Interviewer: The target is Excinuclease ABC subunit C, from unclassified Candidatus Dependentiae: MLEFYVYILECKDGSYYTGQTDNIEARISMHKQGLITTCYTYTRLPVKVVHVSTFASRAEAIGAEQQIKGWSRKKKEAFIKENFDLLQKLSNAKNNAKNKLKL

The starting antibody Fv, numbered sequentially along each chain, is: VH: QVHLVQSGSELKKPGASVKVSCKASGYSFFHHPMKWVRQAPGQGLEWMGWINAFRGTPAYAQGFTGRFVFSLDTSVDTAFLEISSLKTEDTGIYYCATLLISIREFDPTRFEYKEVWGRGTLVTVSS VL: QSVLTQPPSASGTPGQSVNISCSGSSSIIGGNYVYWYQQLPGTAPKLLIYRDSKRPSGVPDRFSGSKSDTSASLAISGLRSEDEADYYCATTDEKKNRVLFGGGTKLTVL

Computed backbone of the complex, before any changes:
């Protein structure tokens, strides 16, 4: 099947890293082994996988990764916990604040 | 226990419509696209496309861009395939399937790549 | 006509090994992951091999996959009567957002 992934890692310092890949087990292994020496996670090992989503196209996975990377910590936590009602509320509040700044 | 439970067989006349359901349980329905595959009687497998809730827009393979509609109801974790203006060549078994990855255990040796398929829904279109 | 070509049938006796081939262009086979499915009579397809050569949990190691630039092969060693089924290769065609299935091979165990 078509297989593309977006994942979220929780780093040692409690920060989140969002990534995209077409080979999730190899990518997670590389993070955990410290093989990606220029990556945000390299200086924040160990890491814990807290989320994986699957997608049927690379464009969808890239779009989802970019969307999640732009989220506040509260939105990421709501998403990880699958609290979609809270995620919707947090998204609406951000949109309302953004619209007010246009004035 | 992951399950995809599909609705029962359908017998239809040409020109009618049909709606096949695929109820998911045991996994996060929102984060895993539902995929559809057709198999005509005595024939091979044919990719139809997919739909996911997070990104919203269904995608259809060539030849399925007209009379075929994928939809979701995330309140009951159910995917639907609707076929309008049925033709006799639409006769076949329609499968739903999804891909699951199990890596929340944080151990690469516990990685699991799992495809889950429904049993299929036989749709028969005859006069 | 299928983009992926499989022999329509194969046969063997219990305990033998068989290979089922899947042929295509280098852009379709060499450039993409190859998957293999088993379909027992009256059942849904079951994944045997993903990403060319990897087995999902629960698939016996007597099933193995390999590929070259224009061909993939499913090998079944220690053939058993329960292996009598249809076998499909598949590739992912990312640029066209589709999965291509081979025409299938009916394996008979004599």
């Amino acid at each position: 099947m078509l297989e593309f992934y977006v994942y979220i890692l929780e780093c040692k310092d409690g920060s989140y890293y969002t990534g995209q890949t077409d080979n999730i087990e190899a990518r997670i292994s590389m993070h955990k082994q410290g093989l990606i020496t220029t990556c945000y996670t390299y200086t924040r090992l160990p890491v814990k996988v807290v989320h994986v989503s699957t997608f049927a196209s690379r464009a969808e996975a890239i779009g989802a990764e970019q969307q999640i990377k732009g989220w506040s910590r509260k939105k990421k936590e709501a998403f990880i916990k699958e609290n979609f009602d809270l995620l919707q509320k947090l998204s609406n509040a951000k949109n309302n604040a953004k619209n007010k700044l246009k004035l | 226990q992951v399950h995809l439970v599909q609705s029962g067989s359908e017998l239809k006349k040409p020109g009618a419509s049909v709606k096949v359901s695929c109820k998911a349980s045991g996994y996060s329905f929102f984060h895993h696209p539902m995929k559809w595959v057709r198999q005509a009687p005595g024939q091979g497998l044919e990719w139809m496309g997919w739909i996911n809730a997070f990104r919203g827009t269904p995608a259809y393979a060539q030849g399925f861009t007209g009379r075929f509609v994928f939809s979701l109801d995330t309140s009951v974790d159910t995917a639907f395939l609707e076929i309008s203006s049925l033709k006799t060549e639409d006769t076949g078994i329609y499968y739903c399937a999804t891909l699951l990855i199990s890596i929340r255990e944080f151990d690469p040796t516990r990685f699991e790549y799992k495809e889950v398929w429904g049993r299929g829904t036989l749709v028969t279109v005859s006069s | 006509q299928s983009v992926l070509t499989q022999p329509p049938s194969a046969s063997g006796t219990p305990g033998q090994s068989v290979n089922i081939s899947c042929s295509g262009s280098s852009s379709i086979i060499g450039g993409n992951y190859v998957y293999w499915y088993q379909q027992l009579p009256g059942t849904a397809p079951k994944l045997l091999i993903y990403r060319d050569s990897k087995r999902p949990s629960g698939v016996p190691d007597r099933f193995s996959g390999s590929k070259s630039d224009t061909s993939a092969s499913l090998a079944i060693s220690g053939l058993r009567s329960e292996d009598e089924a249809d076998y499909y290769c598949a590739t992912t065609d990312e640029k066209k957002n589709r999965v291509l299935f081979g025409g299938g091979t009916k394996l008979t165990v004599l």

Designer: Every structure and effect on binding here is a computed prediction, not a measurement.

Interviewer: The first mutant combines VH Phe111 to Val with VL Asn97 to Asp. Does binding go up, down or stay flat?

Designer: Down, sharply, in the prediction. VH Phe111 rests against target Ile24 and Glu25, while VL Asn97 only grazes the target. The mutant has no reliable bound structure, so blaming the lost ring is only an inference. The starting design remains the current lead.

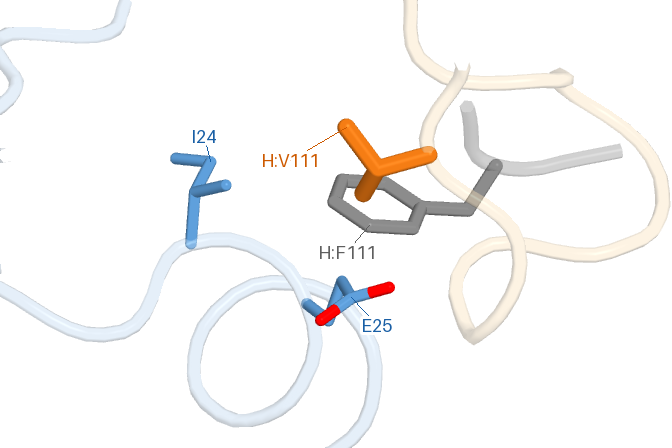
VH Phe111 to Val beside target Ile24 and Glu25, with the old side chain gray, the new one orange and target residues blue. These views use one predicted model apiece and draw its polar contacts as dashes; a bond that most other predictions lack is treated as absent in the text.

Interviewer: With VH Ser28 to Thr, is binding stronger or weaker?

Designer: Stronger, by prediction. Threonine keeps serine's hydrogen bond to target Glu82 and adds packing against Glu82 and Phe84, probably through its extra methyl group. This becomes the current lead.

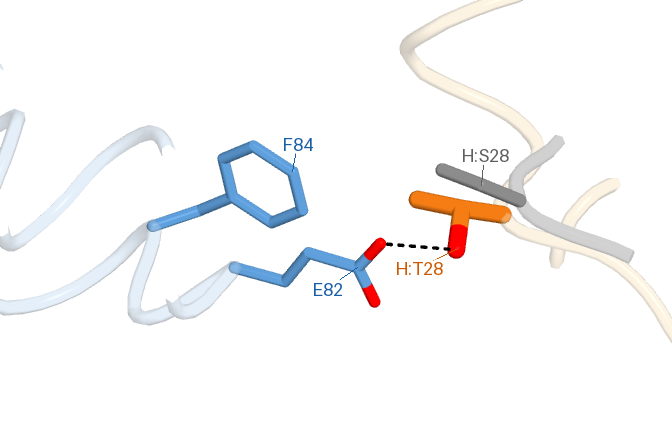
VH Ser28 to Thr, with target Glu82 and Phe84.

Interviewer: Should I worry that VH Asn52 to Tyr might wreck binding?

Designer: Binding is predicted to worsen, so we drop it. Asparagine just brushes target Glu60. Tyrosine reaches target Phe55, but VH His31 loses its backbone hydrogen bond to target Thr54, and VH Trp50 its bond to Glu60. The ring may push its neighbours out of place.

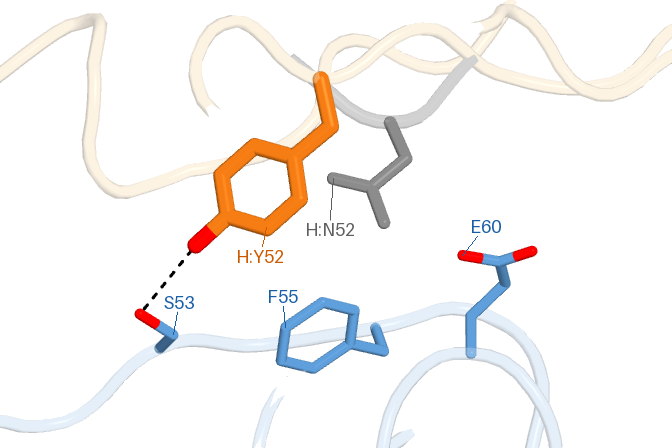
VH Asn52 to Tyr, with target Ser53, Phe55 and Glu60.

Interviewer: Is VH His32 to Gln a help, a hindrance or neither?

Designer: A predicted hindrance, so histidine stays. Both residues hydrogen-bond to target Thr54, and glutamine also packs against it. However, VH His31 loses contact with target Ser53, and VH Leu99 with target Glu3. Perhaps histidine holds the surrounding loops in better shape.

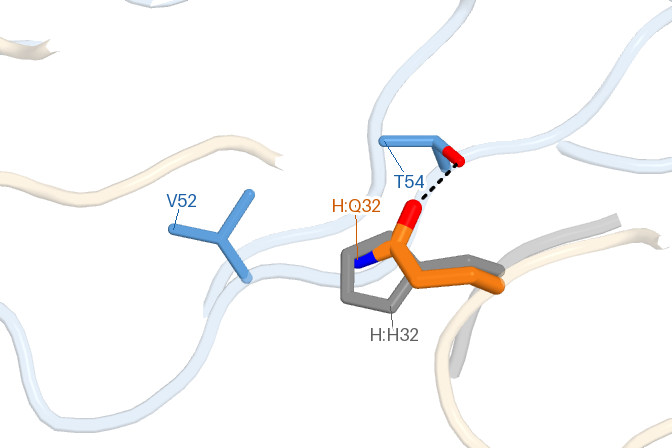
VH His32 to Gln, with target Val52 and Thr54.

Interviewer: Take VH Thr28 to Ser, VH Tyr113 to Arg and VL Pro56 to Met together. Does that mutant keep, gain or lose binding?

Designer: It is expected to keep it, leaving the current lead in place. Arginine trades tyrosine's hydrogen bond and packing with target Glu3 for salt bridges to Glu3 and Glu25 and a hydrogen bond to Tyr5. Serine gives up threonine's packing, and neither residue at VL 56 has a lasting target contact. A gain and a loss may cancel.

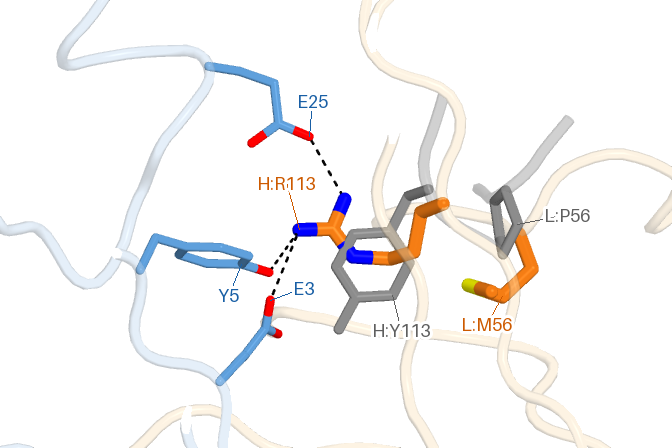
VH Tyr113 to Arg and VL Pro56 to Met, with target Glu3, Tyr5 and Glu25.

Interviewer: Up, down or flat for VH His31 to Tyr?

Designer: Up, as modelled. Histidine lies against target His51, Ser53, Phe79 and Phe84, with a backbone hydrogen bond to Thr54. Tyrosine retains all that, touches Glu82 and hydrogen-bonds to the backbone of Phe79. A longer ring with a hydroxyl tip seems to suit this partly aromatic patch. It is now the current lead.

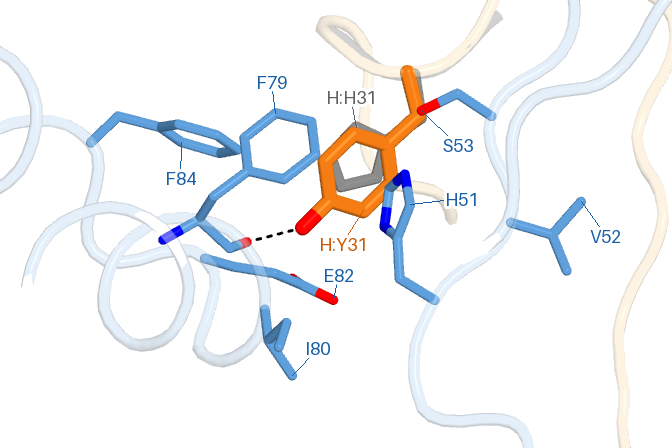
VH His31 to Tyr, with target His51, Ser53, Phe79, Glu82 and Phe84.

Interviewer: And VH His32 to Trp: stronger or weaker?

Designer: Much weaker, the prediction says, so it is set aside. Tryptophan touches target Thr54 but lacks histidine's hydrogen bond to it. VH Leu99 also loses its backbone bond to Thr54, and VH Lys35 its bond to the backbone of target Leu2. The double ring is probably too bulky here.

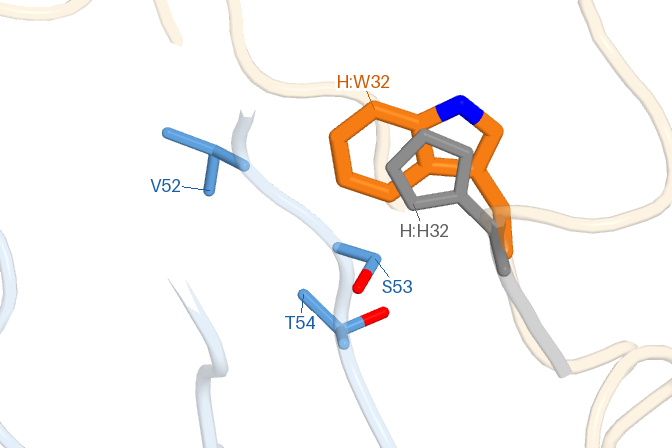
VH His32 to Trp, with target Val52, Ser53 and Thr54.

Interviewer: Is there reason to fear for binding with VH Tyr31 to Leu plus VL Val99 to Leu?

Designer: Yes, it is predicted to fall steeply, and neither replacement is kept. Leucine at VH 31 still meets the target's aromatic patch but loses Ser53 and the hydrogen bonds to Thr54 and Phe79. VL 99 touches target Met1 either way. That points toward the lost tyrosine, without isolating it.

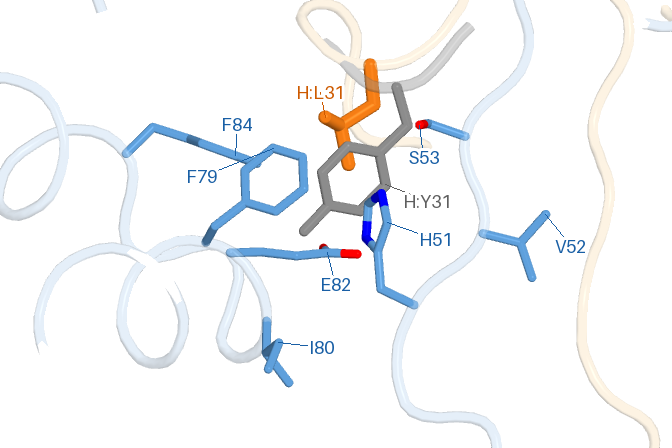
VH Tyr31 to Leu, with target His51, Ser53, Phe79, Glu82 and Phe84.

Interviewer: What is your verdict on VH Arg110 to Val?

Designer: Neither help nor hindrance, by prediction. Neither side chain makes steady contact with the target, which may be why the charge is dispensable. The current lead stands.

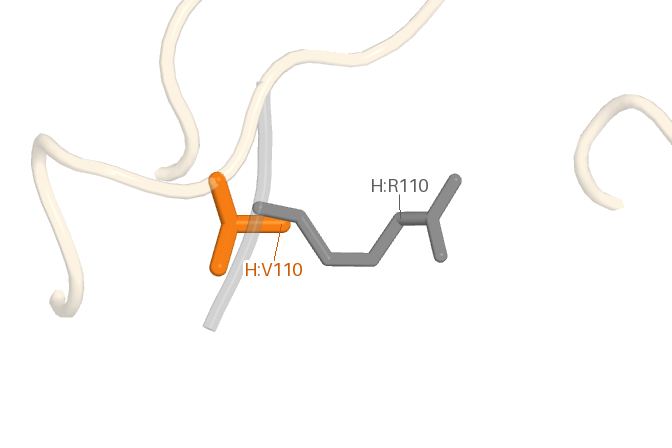
VH Arg110 to Val, with no target residue close enough to draw.

Interviewer: Would VH Phe111 to Tyr keep, gain or lose binding?

Designer: It is predicted to keep it. In the current lead, phenylalanine covers target Ile24, Glu25 and Ile28. Tyrosine holds on to the last two and adds no hydrogen bond. Either ring seems adequate against this helix, and phenylalanine stays.

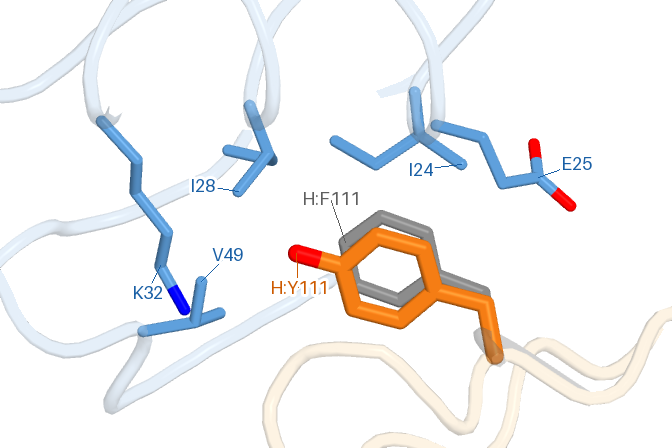
VH Phe111 to Tyr, with target Ile24, Glu25, Ile28, Lys32 and Val49.

Interviewer: Which way does binding move with VH Pro33 to Ala and VL Asn97 to Asp?

Designer: Up, in the prediction, and both enter the current lead. Proline lies against target Thr54 and Phe55. Alanine keeps the Phe55 contact and forms a backbone hydrogen bond with Thr54, plausibly using the amide hydrogen that proline lacks. VL 97 only skims target Leu2 and Ser57, before and after. Alanine is the likelier contributor, though the two are not separated.

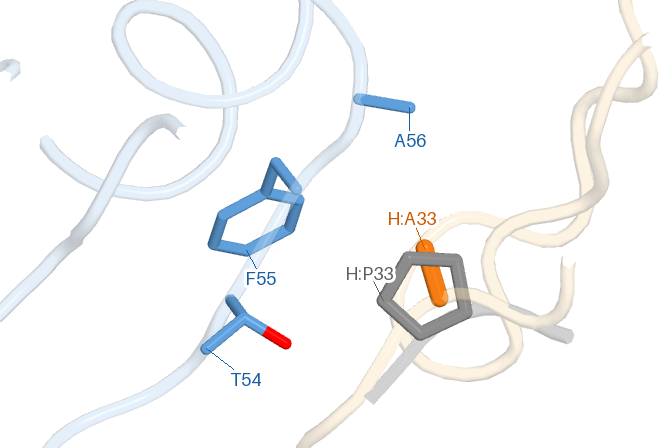
VH Pro33 to Ala, with target Thr54, Phe55 and Ala56.

Interviewer: Does VH Leu100 to Val make binding stronger or weaker?

Designer: Far weaker, as computed, so leucine stays. Neither residue has a stable target contact, so direct contacts don't explain it. Elsewhere, VH Arg55 loses its bonds to target Glu60 and Gly63, and VH Phe54 leaves target Gln67. Leucine may support the binding loops from within.

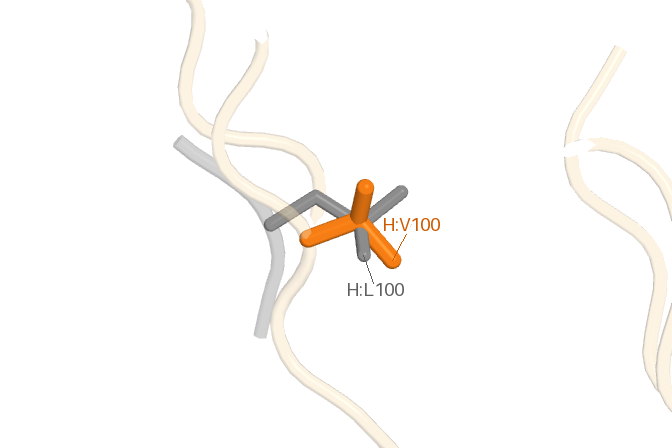
VH Leu100 to Val, with no target residue near enough to show.

Interviewer: Should VH Asn52 to Gln worry me?

Designer: No, it is predicted to leave binding about the same. Asparagine now touches target Phe55, and glutamine does too, adding a hydrogen bond to the backbone of Thr54. A slim amide seems to fit where tyrosine does not, but the extra bond brings no clear benefit. We keep asparagine.

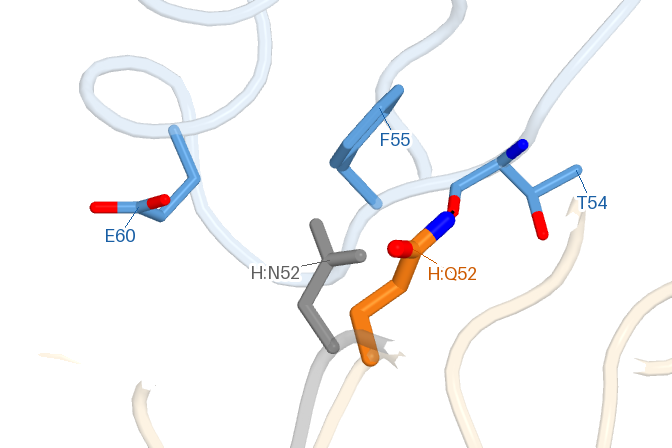
VH Asn52 to Gln, with target Thr54, Phe55 and Glu60.

Interviewer: Do VH Tyr31 to Met and VH His32 to Tyr together help or hinder?

Designer: They hinder severely, according to the prediction. Of tyrosine's contacts at 31, methionine retains only target His51. Tyrosine at 32 touches target Thr54 without histidine's hydrogen bond, and VH Ala33 loses its backbone bond there too. Either replacement could be responsible, and the current lead is unchanged.

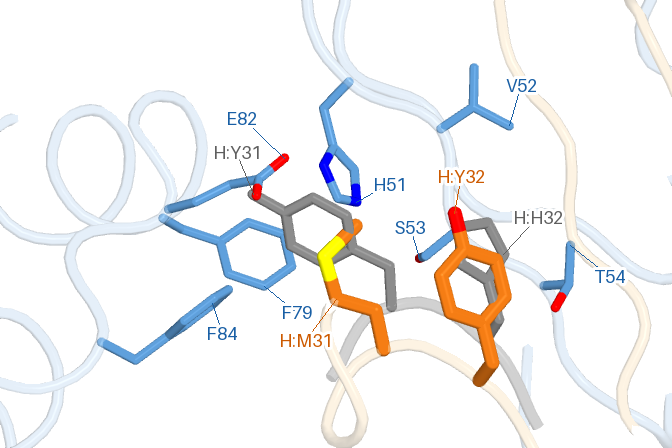
VH Tyr31 to Met and His32 to Tyr, with target His51, Ser53, Thr54, Phe79 and Phe84.

Interviewer: With VH Arg55 to Pro, Leu99 to Ile and Pro108 to Asn, is binding kept, gained or lost?

Designer: Gained, by prediction, and all three are kept. Proline gives up arginine's salt bridge to target Glu60 and hydrogen bonds to Gly63 and Gln67, though VH Trp50 regains its bond to Glu60. Isoleucine keeps the backbone bond to target Thr54 and the Glu3 contact, trading packing against Tyr5 and Thr54 for Met1. Asparagine retains the backbone bond to target Lys32, adds another hydrogen bond to it and touches Lys48. No single replacement can be credited.

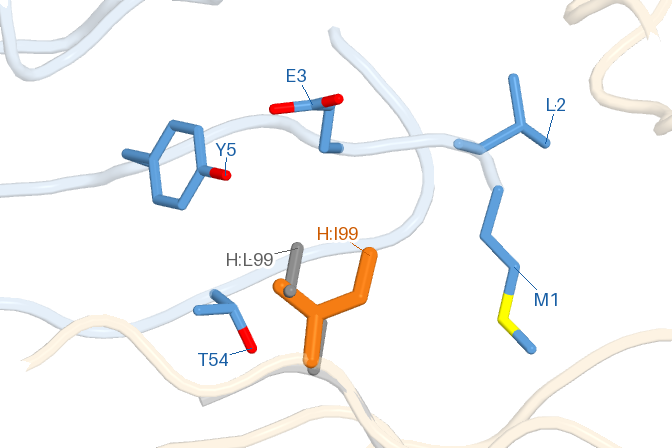
VH Leu99 to Ile, with target Met1, Leu2, Glu3, Tyr5 and Thr54.

Interviewer: Which design comes out best overall?

Designer: That last mutant, predicted to bind far better than the start. It carries VH Thr28, Tyr31, Ala33, Pro55, Ile99 and Asn108, plus VL Asp97: VH: QVHLVQSGSELKKPGASVKVSCKASGYTFFYHAMKWVRQAPGQGLEWMGWINAFPGTPAYAQGFTGRFVFSLDTSVDTAFLEISSLKTEDTGIYYCATILISIREFDNTRFEYKEVWGRGTLVTVSS VL: QSVLTQPPSASGTPGQSVNISCSGSSSIIGGNYVYWYQQLPGTAPKLLIYRDSKRPSGVPDRFSGSKSDTSASLAISGLRSEDEADYYCATTDEKKDRVLFGGGTKLTVL

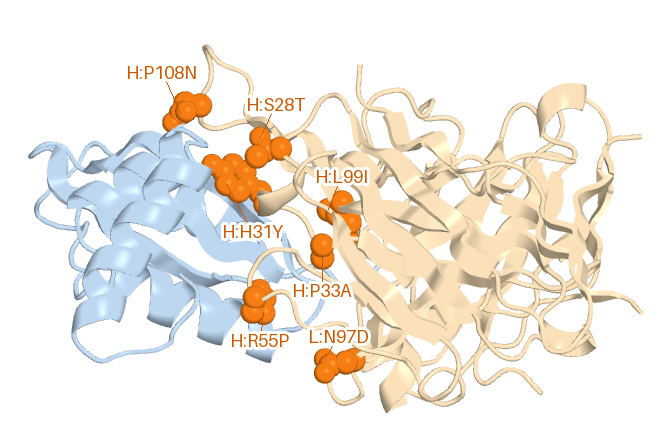
The final complex, with the target pale blue, the binder pale orange and side chains that differ from the start as orange spheres.

Interviewer: So what does this target want from a binder?

Designer: The predictions favor threonine at VH 28 and tyrosine at VH 31, pairing packing with hydrogen bonds around target Phe79, Glu82 and Phe84. Target Thr54 takes backbone hydrogen bonds from VH 31, 33 and 99, alongside a bond from VH His32. They also favor an aromatic ring at VH 111, against the target helix bearing Glu25 and Ile28, and an amide at VH 52.

Other contacts appear in the model but are never varied. VH Phe54 lies against target Ala64, Ile68 and Trp71, both chains surround target Met1 and Leu2, and salt bridges join VL Arg51 to target Glu3 and Glu25, and VL Glu94 to target Arg58.

The predictions argue against tyrosine at VH 52, replacing VH His32, and shortening VH Leu100, even though it has no steady target contact. Mutants that remove the ring at VH 31 or 111 also fare poorly, although each carries a second replacement.